The starting design was a 75-residue minibinder of three helices, modeled against a putative esterase from Dietzia timorensis. All structures and binding outcomes here are computed predictions, not measurements.

Target sequence: MDDRVRQEFLEMTKNTENLGSTLGFEYVEAGPDSVVIDVPVTAKLHQPVGIVHGGVYAAIAEEVASVAGQTWLGDRGNVVGVNNNTDFLRSVSEGTLRAVGTPIHRGRSQQLWRVEISDASGRVLATSQVRLANLTPKA

Starting binder sequence: MEKASKRDRSDGIQLLQEVGRYVRRLGPKHGPRFRKLRRDLTKAMVDENDAEAFTKVMEEMIEFLRELEKEEEEQ

A model of the two together, with the target as the first chain:
């Protein structure tokens, strides 16, 4: 990317803070049928004993599903989260987390997404189902 | 032929999401331009993997976002 364009991008986004930027979410893919992010593990993601906090996995799953569902819904409306059920399977303290969101169901009024979060070797660390409601605008 | 970097890809996706938030707030008149930019970004990143095409799409998204921000302020 051209340095001038990068500087304009940085200027437009420098005052935009959100949970994803705070936790270091890095987008790899964001399409209507799949969203993939990488999350480098840093000390700010640790719980006090030094492994990744369970809440981090839930936050990743919510982000991935929300972006995927919104991308699929497009400009037809807005998605909101309704339920996030995240199971924690393995612990890590370092490396990069990879989250992959894929659809289970996409309907007129709601969506259900599966999110799997793995380490670099492909071992599943957490698995989630996230339910979204589709809020359509009035005519 | 140069490929878009991992950071450039993430930045492009994030910028498109920000544009999308404004489009959804400001209404459906902006939908067609938003959908075109989404297709162009995807093509530049995935189908073509072309750094010049990617830069051009980024410029177009930045311009659109500035227009949307100005419109929102005037409301």
């Amino acid at each position: 990317m051209d340095d001038r364009v990068r500087q304009e991008f940085l200027e437009m986004t420098k005052n935009t803070e959100n949970l994803g930027s705070t936790l270091g979410f890095e987008y790899v893919e964001a399409g209507p049928d799949s969203v993939v992010i990488d999350v480098p593990v840093t000390a700010k993601l640790h719980q006090p004993v030094g492994i990744v906090h369970g809440g981090v996995y839930a936050a990743i799953a919510e982000e991935v599903a929300s972006v995927a569902g919104q991308t699929w819904l497009g400009d037809r409306g807005n998605v909101v989260g309704v339920n996030n059920n995240t199971d924690f399977l393995r612990s890590v303290s370092e490396g990069t987390l990879r989250a992959v969101g894929t659809p289970i169901h996409r309907g007129r009024s709601q969506q259900l997404w599966r999110v799997e979060i793995s380490d670099a070797s492909g071992r599943v660390l957490a698995t989630s189902q996230v339910r979204l409601a589709n809020l359509t605008p009035k005519a | 032929m140069e490929k878009a970097s991992k950071r450039d890809r993430s930045d492009g996706i994030q910028l498109l999401q920000e544009v999308g938030r404004y489009v959804r707030r400001l209404g459906p008149k902006h939908g067609p331009r938003f959908r075109k930019l989404r297709r162009d970004l995807t093509k530049a990143m995935v189908d073509e993997n072309d750094a010049e095409a990617f830069t051009k799409v980024m410029e177009e998204m930045i311009e659109f976002l500035r227009e949307l921000e100005k419109e929102e302020e005037e409301q």

Helix 1 of the binder ran from the target's M1, R6 and F9 across the strand at Y27–A30 and on to V67, Q70 and N78. Helix 2 touched target T71 and D75, while helix 3 lay along the target's N-terminal stretch from M1 to M12.

## Variant 1: K6P/E59D

With K6P/E59D introduced, the binder's predicted affinity fell, and no reliable pose emerged. Binder K6 had formed a salt bridge with target D38, and binder E59 with target R4. Proline removes the charge and can distort helix 1, while aspartate shortens the reach from helix 3. Either could have contributed, and the starting design remained the running best.

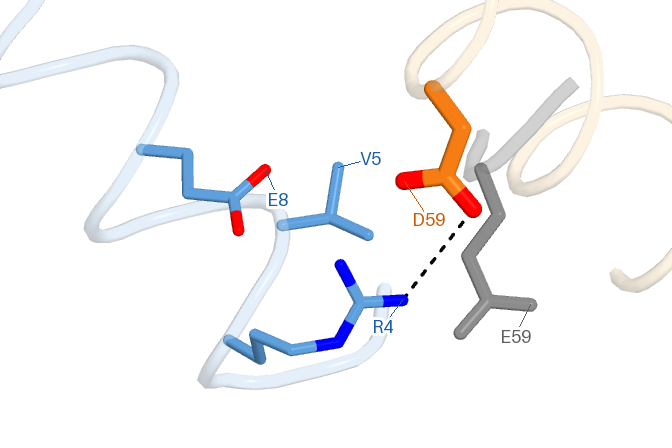
E59D is shown near target R4, V5 and E8, with the old side chain gray, the new one orange and target residues blue. Only one of the repeated predictions is pictured each time, with dashes for its possible hydrogen bonds; the description keeps to bonds found in a majority of the models.

## Variant 2: D8T/R24M

The D8T/R24M variant was predicted to be detrimental to binding and was dropped. On helix 1, D8 had paired with target R6 and hydrogen-bonded to the backbone of target M1, while R24 had hydrogen-bonded to target N78. Threonine cannot form the salt bridge, nor methionine donate the hydrogen bond, which may explain why the placement became uncertain.

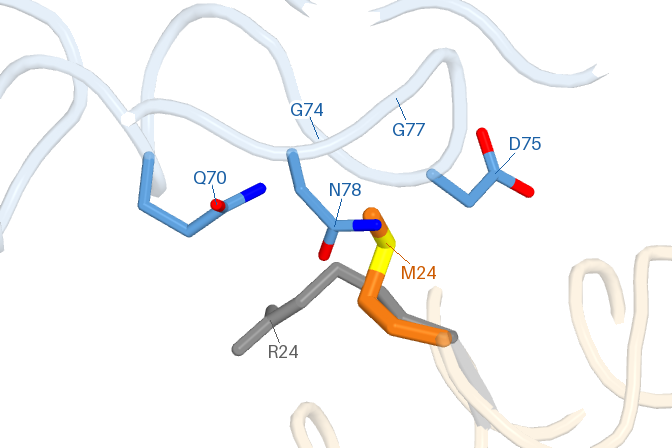
R24M is laid onto the earlier pose, near target Q70, D75 and N78.

## Variant 3: E59A/I62L

Engineered into helix 3, E59A/I62L tightened predicted binding and became the running best. L62 kept isoleucine's contacts with target E8 and M12 and also reached F9. A59 gave up the salt bridge to target R4, and binder R38 lost its hydrogen bond to the backbone of target T71. Better nonpolar packing plausibly outweighed these losses.

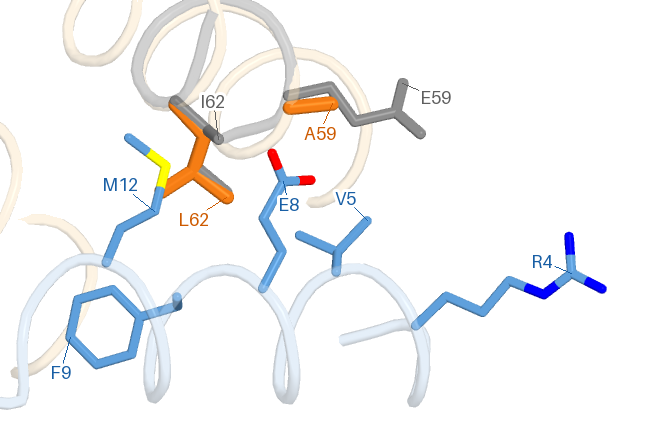
I62L and E59A are shown with target R4, V5, E8, F9 and M12.

## Variant 4: K6Q/I13M/F54Y/R66K

Introduced into this binder, K6Q/I13M/F54Y/R66K was a large predicted setback and was discarded. Binder K6 and R66 had made salt bridges with target D38 and E8, I13 had rested on target Y27, E29 and A30, and F54 on target M1. With all of these altered and no dependable pose, the cause could not be isolated.

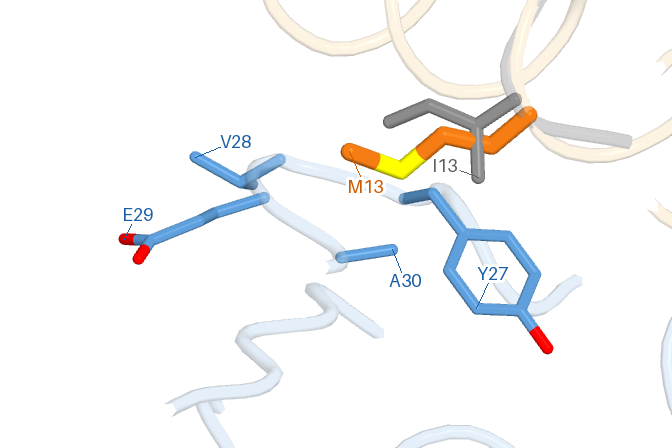
I13M is superimposed on the earlier pose, beside target Y27–A30.

## Variant 5: R7Q/Q14V

The R7Q/Q14V variant was a better predicted binder than the running best and replaced it. Both positions lie on helix 1. Q7 removed a positive charge close to target R6, probably easing repulsion. V14 packed against target F9, a suitable partner for a nonpolar side chain, whereas glutamine had touched target Y27. Binder D11 also gained contact with target M1, though S10 stopped packing on target Y27.

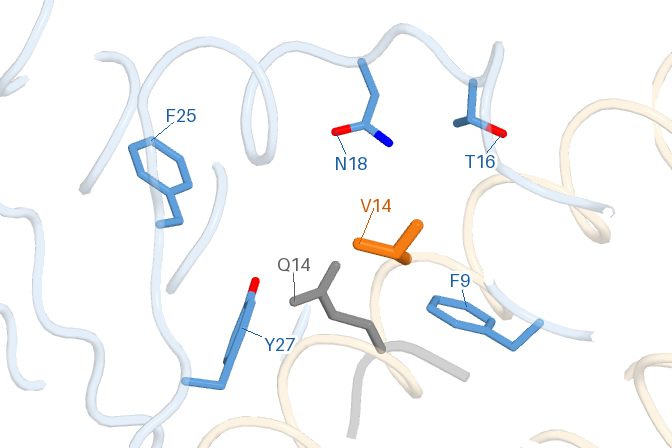
Q14V is shown among target F9, N18, F25 and Y27.

## Variant 6: R9Q/R38K/R39H/L65N

With R9Q/R38K/R39H/L65N in place, predicted affinity fell sharply, and the variant was set aside without a credible pose. On helix 2, R38 had hydrogen-bonded to target N78 and the G77 backbone, and R39 had paired with target D75. Binder R9 had bonded to the backbone of target V28, and L65 had covered target M12. Disturbing these polar links while putting asparagine against methionine may have been too much at once.

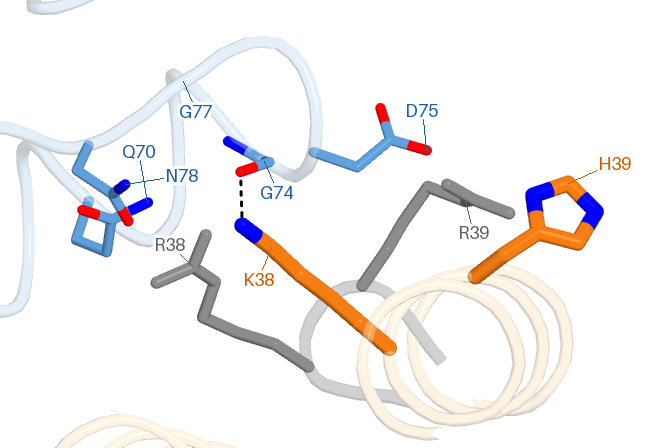
R38K and R39H are shown near target Q70, D75, G77 and N78.

## Variant 7: S10T/D11Y/T42E/V46D

S10T/D11Y/T42E/V46D was computed to be beneficial and was carried forward, with a shifted pose. On helix 1, Y11 exchanged a salt bridge to target R6 for broad packing against M1, R6, F9 and L10. T10 packed on target Y27, E29 and A30, its hydrogen bond moving from the backbone of Y27 to that of A30. On helix 2, neither E42 nor D46 made lasting contact, although V46 had touched target A30 and G31. The added helix 1 packing is the likeliest explanation.

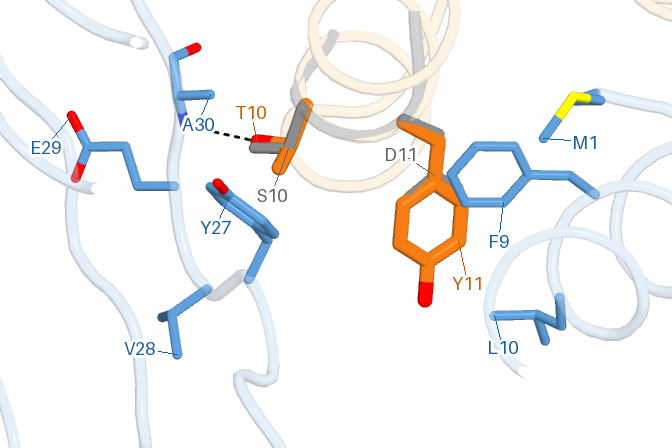
D11Y and S10T are shown near target M1, F9, L10 and Y27–A30, with the old binder laid onto the new pose.

## Variant 8: D8Q/Y11S/M58Q/L62K

Built into the running best, D8Q/Y11S/M58Q/L62K greatly loosened predicted binding and was rejected. Binder Y11, M58 and L62 had all packed against target F9, and D8 had paired with target R6. No trustworthy pose remained, probably because polar replacements stripped the nonpolar cover from F9 while the salt bridge was also removed.

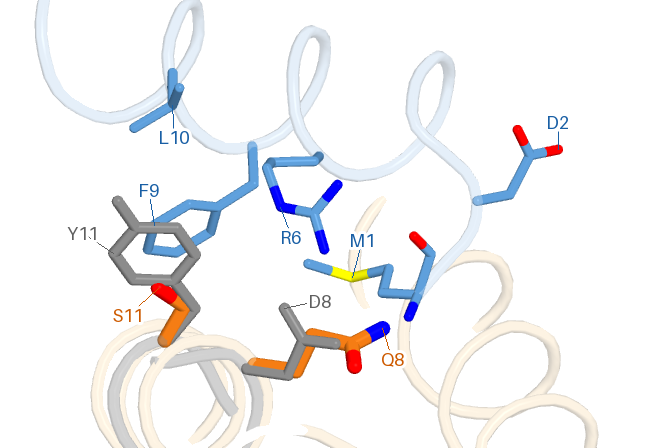
Y11S and D8Q are overlaid on the earlier pose, near target M1, R6, F9 and L10.

## Variant 9: K6D/V14W

K6D/V14W was a major setback for predicted binding and was not kept. Binder K6 had by then paired with target E29, so aspartate would set like charges together. Tryptophan may also have been too bulky for valine's place against target F9 and Y27. The pose was too uncertain to confirm either idea.

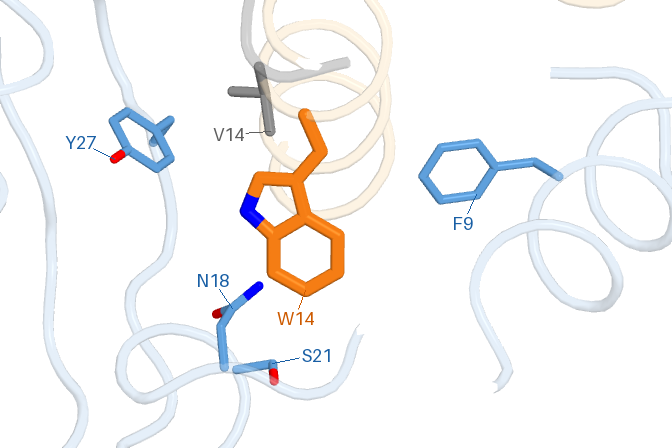
V14W is shown near target F9, N18, S21 and Y27.

## Variant 10: V14A/E18S

The V14A/E18S variant was a much worse predicted binder than the running best, which stayed in place. A14 only grazed target F9 and lost Y27, while S18 gave up glutamate's marginal contacts. The pose shifted, and binder T10 lost its contacts with target E29 and A30. Alanine was probably too small to support helix 1 here.

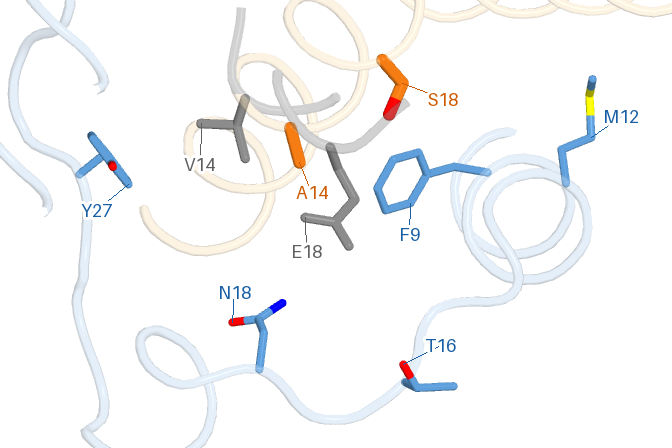
V14A and E18S are shown with target F9, M12, T16, N18 and Y27.

## Variant 11: K6R/L62Q

With K6R/L62Q introduced, predicted affinity dropped steeply, leaving no convincing pose, and the pair was abandoned. Arginine kept the charge that binder K6 had offered target E29, whereas glutamine put a polar amide where binder L62 had met target E8 and F9. That makes L62Q the likelier cause, though arginine's shape may have mattered too.

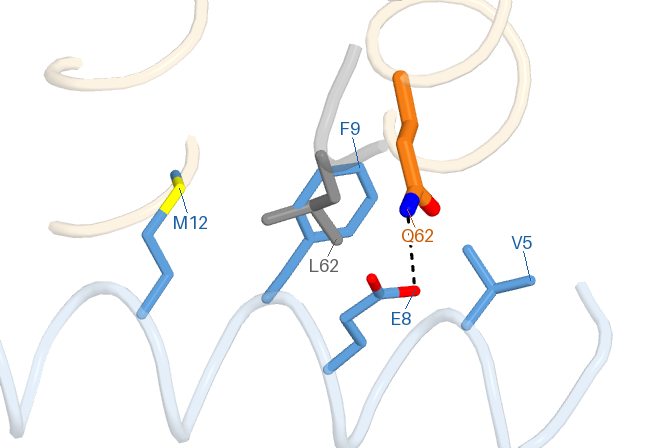
L62Q is shown facing target V5, E8, F9 and M12.

## Variant 12: F54N/L62V

F54N/L62V was predicted to be strongly detrimental and went no further. On helix 3, N54 lost phenylalanine's contact with target M1, and V62 touched target E8 and M12 but not F9. Binder T55 also let go of target D2. Smaller side chains apparently weakened this helix's hold on the target's N-terminal stretch.

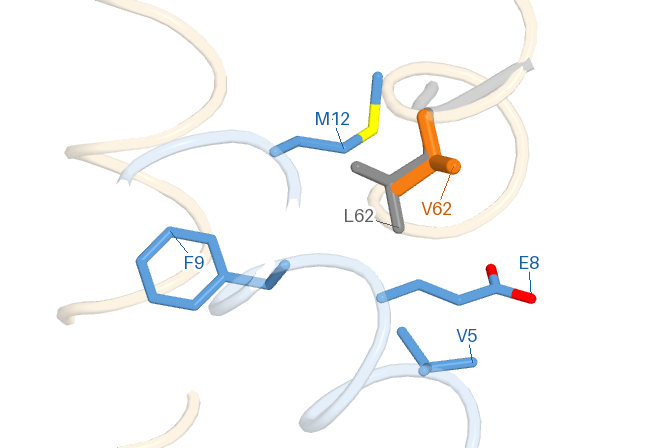
L62V is shown beside target V5, E8, F9 and M12.

## Variant 13: Q17Y/E69K

Added to the running best, Q17Y/E69K strengthened predicted binding and was retained. On helix 1, Y17 traded glutamine's hydrogen bond to target T71 for a ring lying across S66, V67 and Q70. On helix 3, K69 hydrogen-bonded to target T16, which glutamate had only brushed, and binder R66 regained target M12. Both substitutions could have helped.

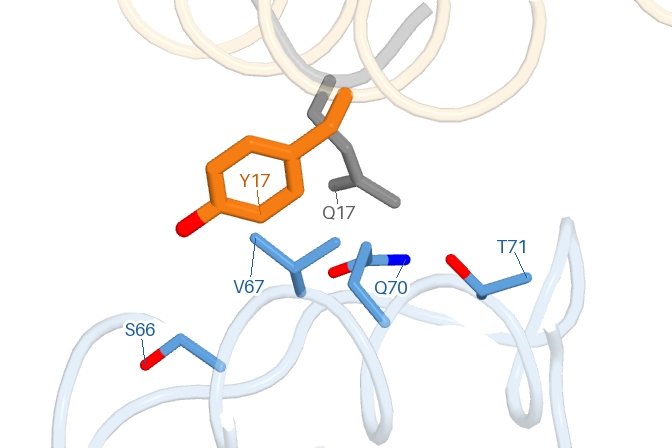
Q17Y is shown against target S66, V67, Q70 and T71.

## Variant 14: T10M/L15M

Introduced into helix 1, T10M/L15M was a setback for predicted binding and was dropped. M10 touched more of the target strand, from Y27 to A30, but lost threonine's hydrogen bond to the A30 backbone. M15 met target F9 as leucine had. The wider contact apparently did not repay the lost bond and the flexibility of the methionines.

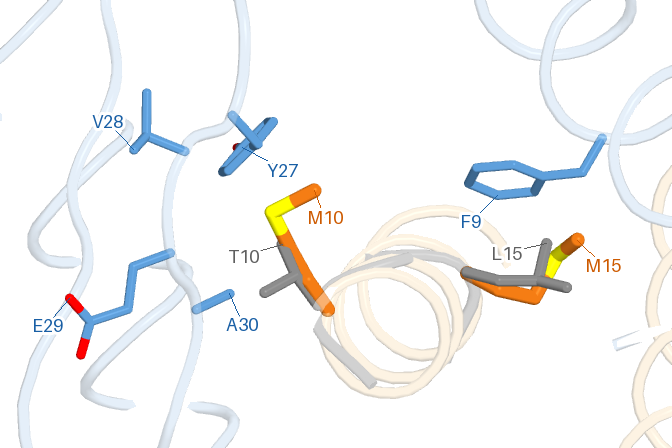
T10M and L15M are shown with target F9 and Y27–A30.

## Variant 15: R38L/M58L

The R38L/M58L variant was predicted to bind far worse than the running best and was discarded. L38 still touched target D75 but offered no complementary charge. L58 kept target M1 but lost F9, and its binder neighbors F54 and T55 lost target M1 and D2. Branched leucine may have fitted here less well than the longer methionine.

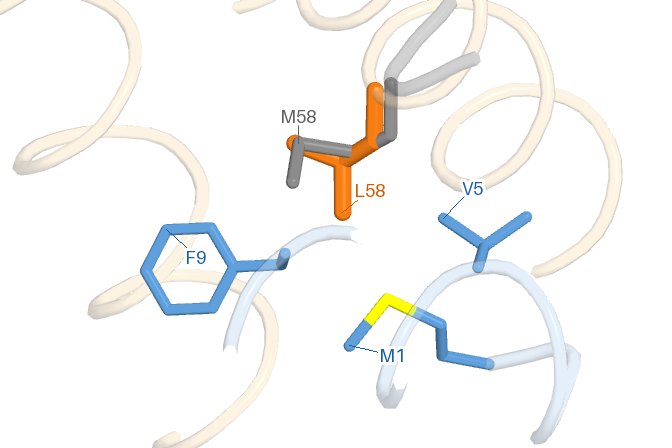
M58L is shown near target M1, V5 and F9.

## Variant 16: D8Q/L65A

With D8Q/L65A introduced, computed affinity fell, so the running best was unchanged. Binder Q8 preserved the contacts with target M1 but not the salt bridge to R6. Binder A65 still touched target M12, with less surface to offer, and R66 lost that contact. The missing charge and thinner packing were both plausible costs.

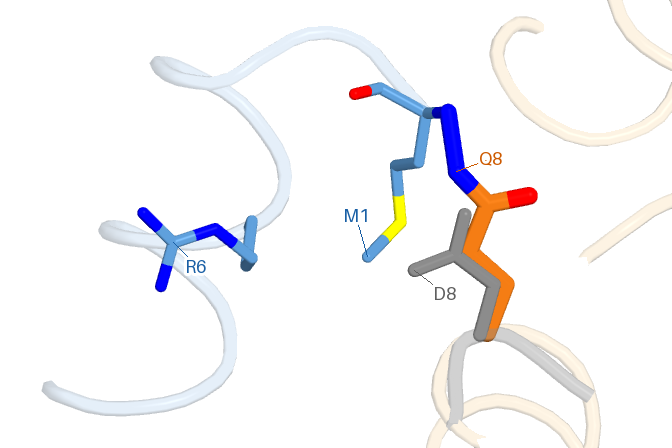
D8Q is shown beside target M1 and R6.

## Variant 17: D8V/A51L

D8V/A51L was computed to be highly detrimental, yielded no settled pose and was rejected. Valine could reproduce neither binder D8's salt bridge to target R6 nor its side-chain hydrogen bonding. On helix 3, A51 had scarcely touched target M1, and leucine may have crowded it.

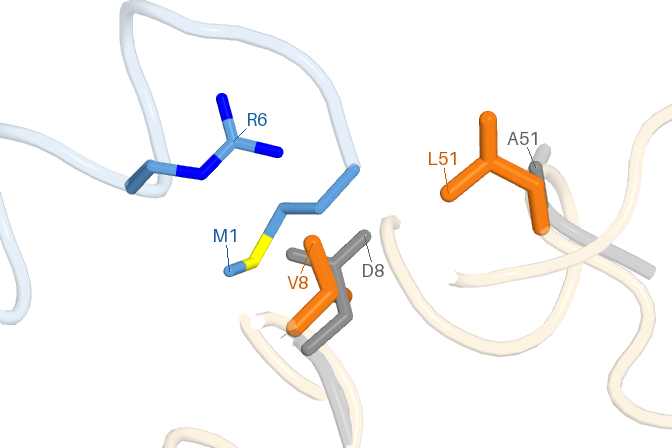
D8V and A51L are laid onto the earlier pose, near target M1 and R6.

## Variant 18: T55S/L65F

Engineered into helix 3, T55S/L65F tightened predicted binding and became the running best. S55 kept the hydrogen bond to the backbone of target D2 but shed threonine's packing on D2 and V5. F65 met target M12, as leucine had. Aromatic rings often pack well against methionine, but the contacts alone did not explain the gain.

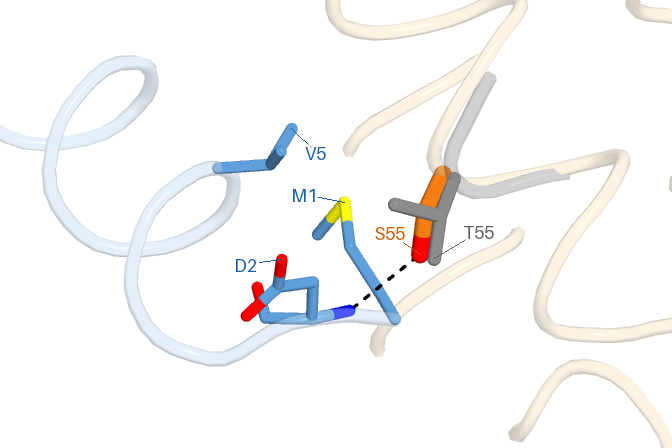
T55S is shown with target M1, D2 and V5.

## Variant 19: R24K/L62S

R24K/L62S was a setback for predicted binding and was not adopted. Binder K24 lost arginine's hydrogen bond to target N78. Binder S62 left target E8 and F9 and only skimmed M12, which R66 also ceased to touch. Both replacements seemed too short to maintain the earlier contacts.

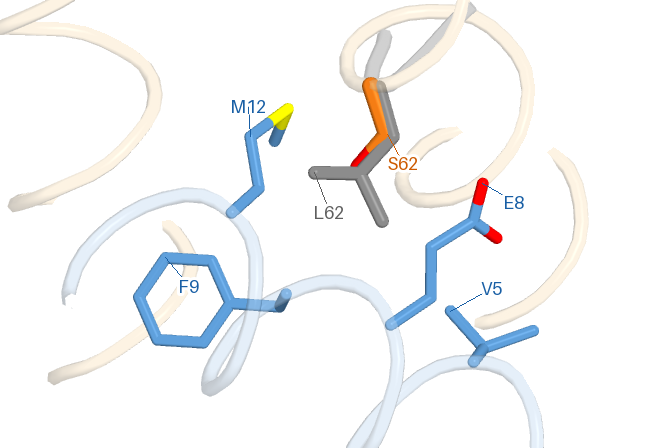
L62S is shown near target V5, E8, F9 and M12.

## The resulting design

The best design overall was variant 18, carrying R7Q/S10T/D11Y/Q14V/Q17Y/T42E/V46D/T55S/E59A/I62L/L65F/E69K. It was predicted to bind far better than the starting design, with a confidently modeled interface.

Final binder sequence: MEKASKQDRTYGIVLLYEVGRYVRRLGPKHGPRFRKLRRDLEKAMDDENDAEAFSKVMAEMLEFFRELKKEEEEQ

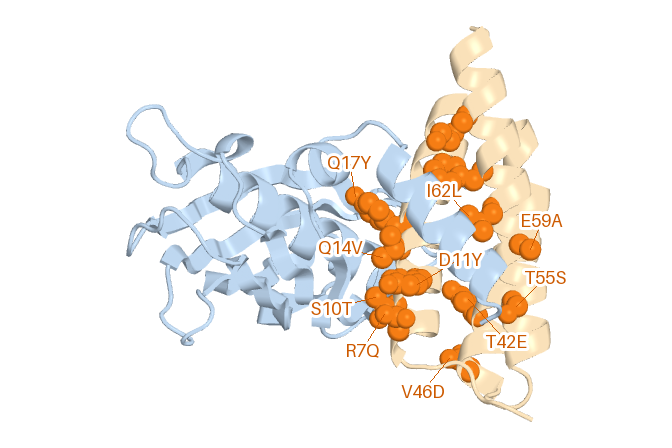
The whole final complex is shown with the target pale blue, the binder pale orange and side chains that differ from the start as orange spheres.

## What this target wants

Substitutions were always made in combination, so preferences at single positions are inferences. The predictions favored nonpolar cover over target M1, F9 and M12. On binder helix 1, this meant an aromatic at 11, a medium-sized side chain such as valine at 14, and leucine at 15. On helix 3, it meant F54, M58, L62 and a large hydrophobic residue at 65. Binder I13 and Y17 extended the packing to target A30 and the helix at S66–T71.

Around this core, the predictions favored an acid at binder position 8 for target R6, lysine at 6 for E29, and arginines at 24 and 38 for N78 and D75. Small hydroxyl side chains at binder positions 10 and 55 bonded to the target backbone, and K69 reached target T16.

The predictions argued against neutralizing binder D8, putting a polar or smaller residue at 62, making 14 very small or very bulky, and leaving a positive charge at 7 beside target R6. Not every salt bridge needed keeping: those of binder E59 and D11 were given up in variants that added nonpolar packing and were predicted to bind better.